The target is ClpS, the ATP-dependent Clp protease adapter protein, from Actinomycetes.

Target sequence: MLERAATPPVWSCVVWNDPVNLMTYVSYVFRSYFGFTRERADELMLRVHEDGRAVVATGIREEIERHVLAMHGYGLWATLERVDA

Starting design, a 94-residue minibinder: SELERKVARLTREARRIARDPGSPEYRQARAGLEAGLAMAAKFAGSPEEAREIARQFAERALRIEIRYLASEPEGDQEPVKENIRNIIVMLLLL

Folding the sequences together gives this model.
Amino acid sequence: MLERAATPPVWSCVVWNDPVNLMTYVSYVFRSYFGFTRERADELMLRVHEDGRAVVATGIREEIERHVLAMHGYGLWATLERVDA
Amino acid sequence: SELERKVARLTREARRIARDPGSPEYRQARAGLEAGLAMAAKFAGSPEEAREIARQFAERALRIEIRYLASEPEGDQEPVKENIRNIIVMLLLL
């Protein structure tokens, strides 16, 4: 049966503030894993620090699950969150 | 091993920092510890429990960072080393 492809749900990788990891380390992880520029990585790090959390990536569930696991491997707090659109 | 020597060096540096309350590194670690204890206190039934929660979190973080340091022998390891040293200082201050 041919079915029209539905737009898959969009998911977010959310990184949370934690008291243990240095801000410079958080920025380093964002640059190293996601390939962000220093400016973008620092901006996201500041959101984590100041707002308590930041969305660092969006995409399909499997992709974001991999990102969340990678963040855990760096020692960061991260969760999977569905985007309500 | 090279990893053991790196960790030993970071530990010696952390011990020196823990004895120097005037240093920026000490103040940074103290601030992180105080934030961690405040967060743990939300889930703890006593100050002793809060300290234990914070200790367990920091010890887990330390193991993860050391494993990562070992897995990335190339490139700029300084941010990881700085993070490890800071975690060790926090553990020493607990």

The site on ClpS combines a loop, running from Pro19 through Val20 and Asn21 to Leu22, with a helical surface bearing Tyr25, Tyr28 and Tyr74. In the starting design, helix 4 of the binder lies along this loop and reaches Tyr25 and Tyr28. Helix 3 meets all three tyrosines as well as the loop, and helix 2 adds contacts with the target's Pro19 and Leu22.

Every structure and binding outcome described here is computed rather than measured. Each variant carries one mutation and is compared with the current lead, the best design up to that point, which is initially the starting design.

## Variant 1: Val80Thr

Val80Thr, in binder helix 4, is predicted to be strongly deleterious. Valine rests against the ring of target Tyr28, whereas the threonine variant cannot be placed reliably on the target. The two side chains are almost the same shape, but threonine has a hydroxyl in place of a methyl group, so the likely cost is putting a polar group into a nonpolar contact. Val80 is retained.

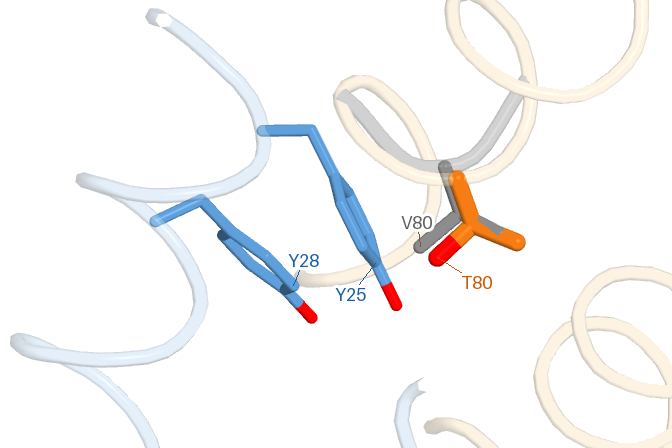
Val80Thr overlaid on the lead's pose near target Tyr25 and Tyr28, with the old side chain in gray, the new one in orange and target residues in blue. The close-ups each come from a single predicted structure, whose polar contacts are dashed; the discussion ignores those that don't recur across predictions.

## Variant 2: Glu65Asp

In helix 3, Glu65Asp is computed to be favorable. Glutamate both lies against target Tyr25 and forms a hydrogen bond with it. Aspartate, one methylene shorter, gives up the packing but keeps the bond. It may hold the same polar interaction with less flexible chain to immobilize. This variant becomes the current lead.

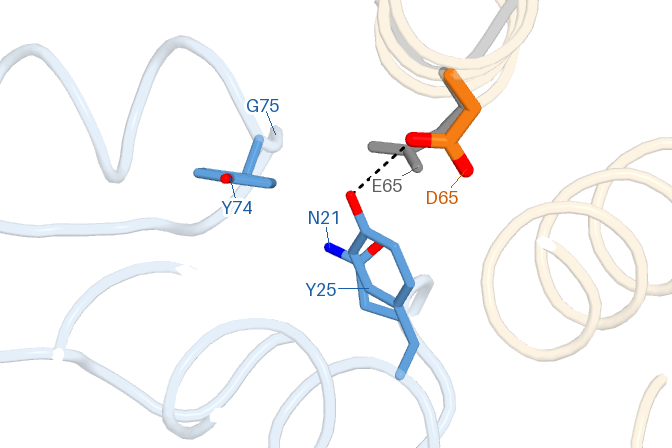
Glu65Asp with target Asn21, Tyr25, Tyr74 and Gly75.

## Variant 3: Ser71Arg

The helix 3 mutation Ser71Arg is predicted to be neutral. Neither side chain makes a consistent contact with ClpS. Nearby, binder Tyr68 loses its hydrogen bond to target Tyr28 and gains packing and a backbone hydrogen bond at target Gly73, an exchange that may roughly balance. The lead keeps Ser71.

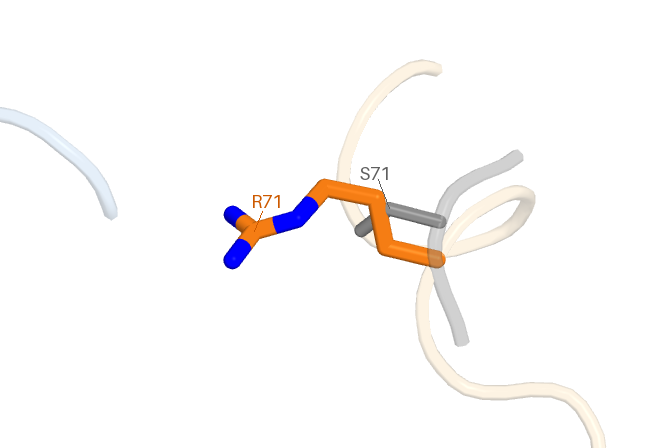
Ser71Arg, with no target residue near enough to be shown.

## Variant 4: Asn83Gln

Asn83Gln is computed to be highly unfavorable. From helix 4, the asparagine engages three target residues: it forms hydrogen bonds with Asn21 and the backbone of Leu22, and it sits against Tyr25. With glutamine, no dependable binding arrangement emerges. Both residues end in an amide, which suggests that the extra methylene carries this group beyond the point where it can make both bonds. Asn83 stays.

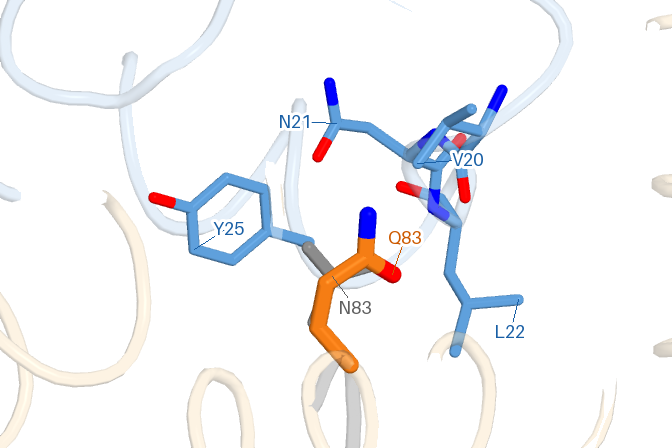
Asn83Gln overlaid on the lead's pose, beside target Val20, Asn21, Leu22 and Tyr25.

## Variant 5: Ala58Arg

Ala58Arg, in helix 3, is predicted to be strongly beneficial. Alanine only grazes target Val20. Arginine packs against that residue and also donates a hydrogen bond to the backbone of target Pro19, while elsewhere binder Met39 gains a contact with target Trp77.

Arginine seems well matched to this loop, since its aliphatic stem can cover a nonpolar side chain while its guanidinium group reaches a backbone carbonyl. The variant, carrying Asp65 and Arg58, becomes the current lead.

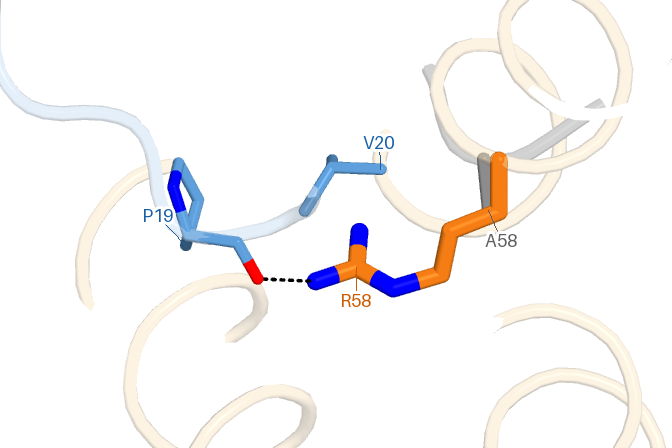
Ala58Arg with target Pro19 and Val20.

## Variant 6: Ser71Arg

Made in the lead that now contains Arg58, Ser71Arg is computed to be highly unfavorable. Ser71 still has no persistent partner on the target, yet the variant yields no trustworthy model of the complex. The contacts do not explain the difference from variant 3, but the pair shows that a mutation predicted to be neutral in one background need not be so in another. The lead is unchanged.

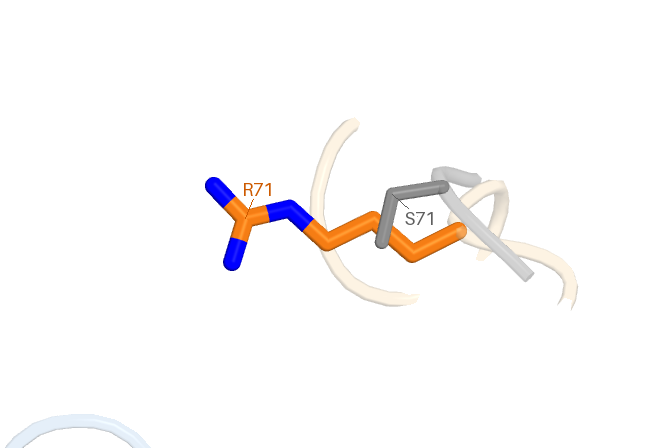
Ser71Arg superimposed on the lead's pose, with no target residue within drawing range.

## Variant 7: Pro79Met

The helix 4 mutation Pro79Met is predicted to be markedly deleterious. Proline lies against target Tyr28, whereas methionine contacts target Leu22, and the binder shifts on the site. Binder Gln28 loses its contact with Leu22, binder Met39 trades target Pro19 for target Trp16, and binder Arg58 loses its hydrogen bond to the Pro19 backbone. The compact, rigid proline may help to seat the binder so that these other contacts can form, and it is retained.

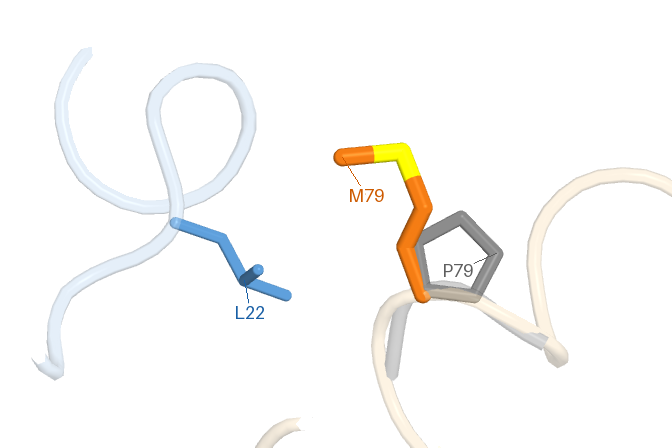
Pro79Met near target Leu22, with the lead superimposed on the variant's pose.

## Variant 8: Ile87Arg

Further along helix 4, Ile87Arg is computed to be very unfavorable. Isoleucine makes a hydrophobic contact with target Val20, and with arginine the binder's placement becomes uncertain. A long, charged side chain is probably hard to accommodate in this nonpolar contact. Binder Arg58 touches the same valine, but there the charged tip has a hydrogen-bonding partner. The lead keeps Ile87.

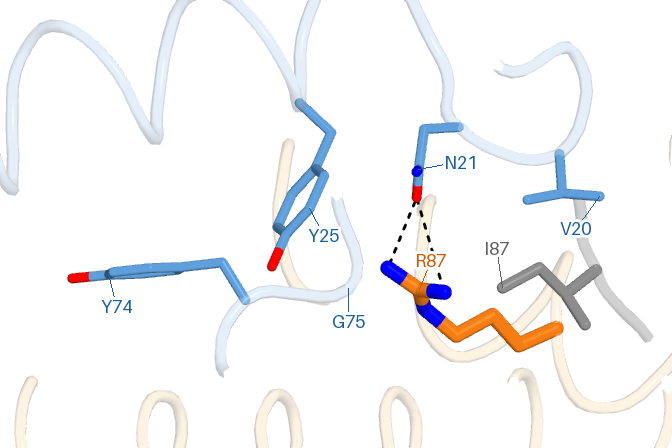
Ile87Arg with target Val20, Asn21, Tyr25, Tyr74 and Gly75.

## Variant 9: Ile87Tyr

Ile87Tyr is predicted to be strongly deleterious. The isoleucine's contact with target Val20 is again replaced by a complex that cannot be modelled with confidence. Tyrosine is uncharged, so charge alone cannot account for both results at this position. Both replacements are larger and more polar than isoleucine, which points to a preference for a compact aliphatic side chain. The mutation is set aside.

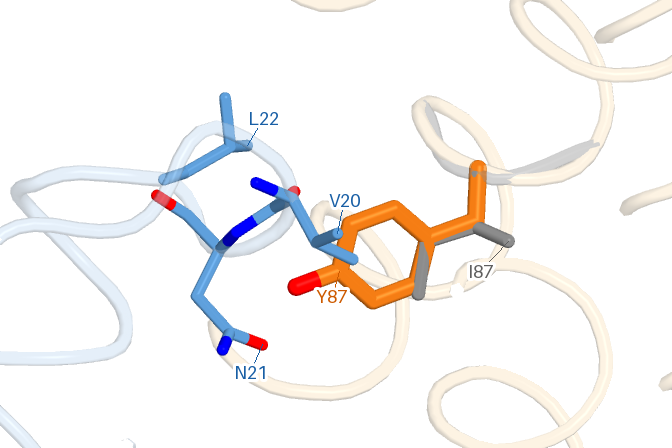
Ile87Tyr overlaid on the lead's pose, near target Val20, Asn21 and Leu22.

## Variant 10: Tyr26Asn

Tyr26Asn, in binder helix 2, is computed to be highly unfavorable. Neither residue maintains contact with ClpS, so the interface offers no direct explanation. One possibility is that the aromatic ring supports the binder's own fold in a way that asparagine, a smaller residue and a poor helix former, cannot. Tyr26 remains in the lead.

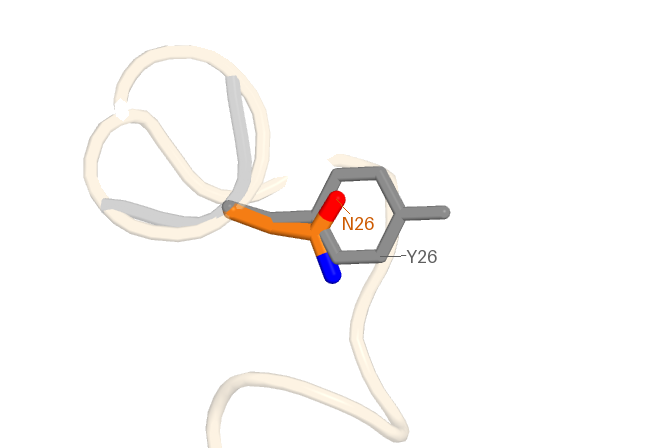
Tyr26Asn, with the lead superimposed on the variant's pose and no target residue close enough to appear.

## Variant 11: Asn83Tyr

In helix 4, Asn83Tyr is predicted to be severely deleterious. Where asparagine bonds to target Asn21 and the Leu22 backbone, tyrosine leaves the binder without a well-defined position. Its bulky ring is unlikely to fit between the target loop and Tyr25, and its distant hydroxyl would be a poor substitute for the amide. Asn83 is kept.

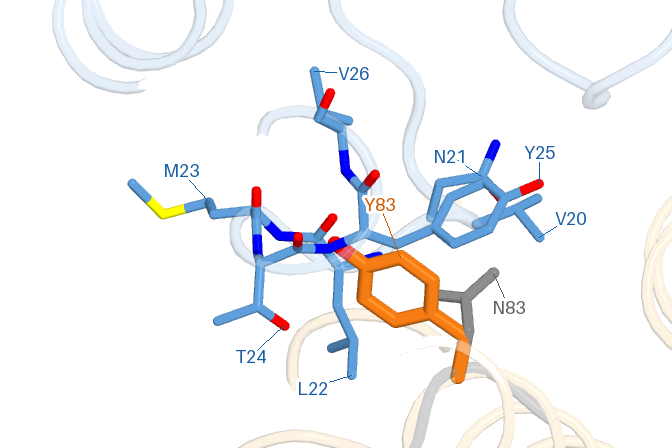
Asn83Tyr overlaid on the lead's pose, alongside target residues Val20 through Val26.

## Variant 12: Ile64Val

The helix 3 mutation Ile64Val is computed to be strongly unfavorable. In the current lead, isoleucine spans target Tyr74 and Gly75, but valine reaches only Tyr74. Because glycine has no side chain, a partner must extend to its backbone to touch it, and isoleucine's one additional carbon appears to supply that reach. The lead retains Ile64.

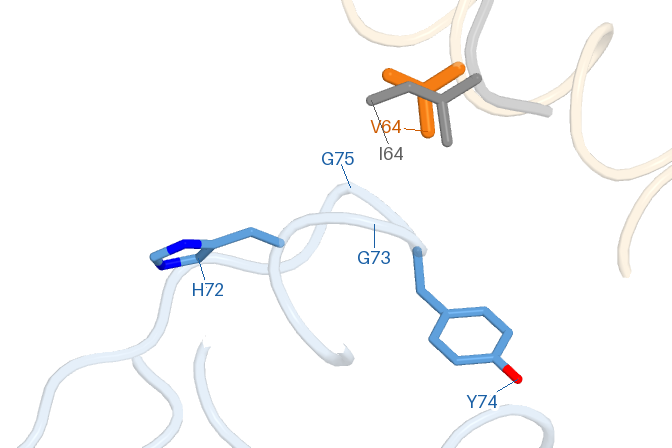
Ile64Val with target His72, Gly73, Tyr74 and Gly75.

## Variant 13: Arg58Met

Arg58Met is predicted to be highly deleterious. Methionine cannot donate arginine's hydrogen bond to the backbone of target Pro19, and it makes only glancing contact with target Val20, much as alanine does. A long nonpolar chain therefore seems insufficient here. Arginine's polar tip may be what holds its stem against the valine, and Arg58 is carried forward.

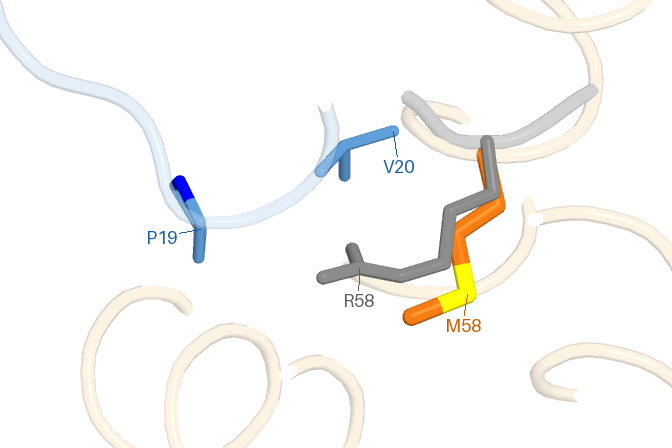
Arg58Met beside target Pro19 and Val20.

## Variant 14: Asn83Gln

Repeated in the lead containing Arg58, Asn83Gln is computed to be very unfavorable. Asparagine still bonds to target Asn21 and the Leu22 backbone and rests on Tyr25, while the glutamine variant again has no reliable placement. The added hold of Arg58 on the target loop apparently does not relax the geometric demands on binder position 83. The lead stays as it is.

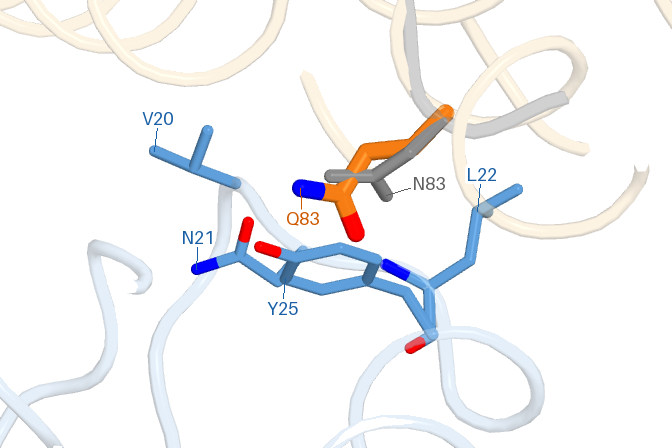
Asn83Gln superimposed on the lead's pose, with target Val20, Asn21, Leu22 and Tyr25.

## Variant 15: Tyr68Val

Tyr68Val, in helix 3, is predicted to be beneficial. The binder's tyrosine contacts target Tyr28 and Tyr74 and forms a hydrogen bond with Tyr28. Valine keeps only the Tyr74 contact, and binder Glu72 gains a hydrogen bond to target Ser32. The smaller side chain may ease crowding among the aromatic rings and let neighboring residues settle, although the contacts alone do not establish this. The variant becomes the current lead.

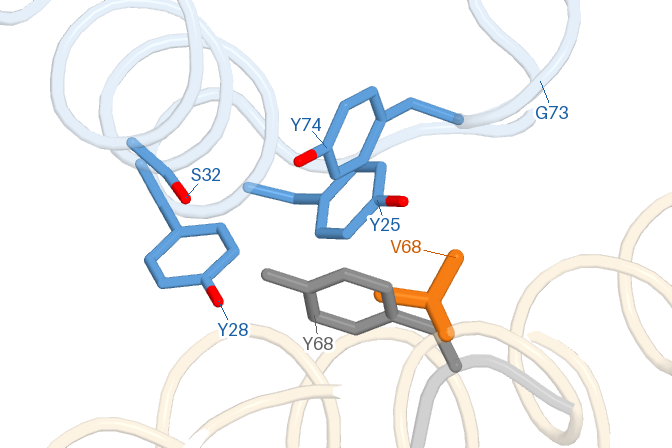
Tyr68Val with target Tyr25, Tyr28, Ser32, Gly73 and Tyr74.

## Variant 16: Glu72Thr

In the binder loop after helix 3, Glu72Thr is predicted to be neutral. Glutamate forms hydrogen bonds with target Tyr28 and Ser32 and lies against Tyr28, whereas threonine merely brushes that ring. These bonds may be worth little more than the bonds to water that they replace, which also makes the Ser32 bond a doubtful explanation for the gain from Tyr68Val. Glu72 is kept.

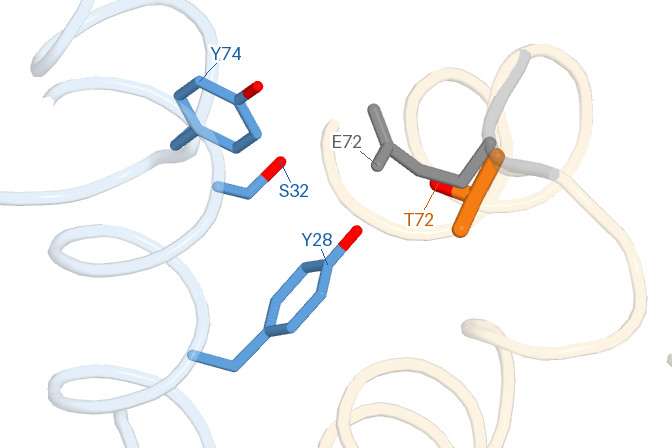
Glu72Thr with target Tyr28, Ser32 and Tyr74.

## The final design

The best design of the series is variant 15, which differs from the start by Ala58Arg/Glu65Asp/Tyr68Val. It is computed to be far more favorable than the starting design, and its interface is predicted with confidence.

Final sequence: SELERKVARLTREARRIARDPGSPEYRQARAGLEAGLAMAAKFAGSPEEAREIARQFRERALRIDIRVLASEPEGDQEPVKENIRNIIVMLLLL

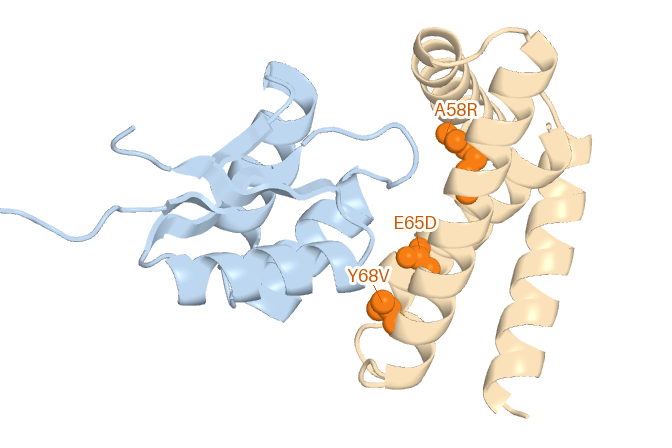
The whole final complex, with ClpS in pale blue, the binder in pale orange and the side chains changed by Ala58Arg/Glu65Asp/Tyr68Val as orange spheres.

## What ClpS wants from a binder

Along the target loop from Pro19 to Leu22, the predictions favor well-placed hydrogen bonds to the backbone combined with close nonpolar packing. The binder supplies these through a short amide at Asn83, a long hydrogen bond donor at Arg58 and an aliphatic side chain at Ile87, the last two both covering target Val20.

Against the target's tyrosines, the predictions favor mostly compact, nonpolar binder residues: Pro79 and Val80 at target Tyr28, Val68 at target Tyr74, and Ile64 reaching across target Tyr74 and Gly75. For the hydrogen bond to target Tyr25, aspartate is preferred to glutamate at binder position 65. The hydrogen bonds of binder Glu72 appear dispensable.

In the binder, the predictions argue against enlarging Asn83, placing polar groups at position 80 or bulky polar ones at 87, shortening Ile64, or substituting methionine for Arg58 or Pro79. Positions outside the interface also need care, since asparagine at 26 and, once Arg58 is present, arginine at 71 are both predicted to be strongly deleterious.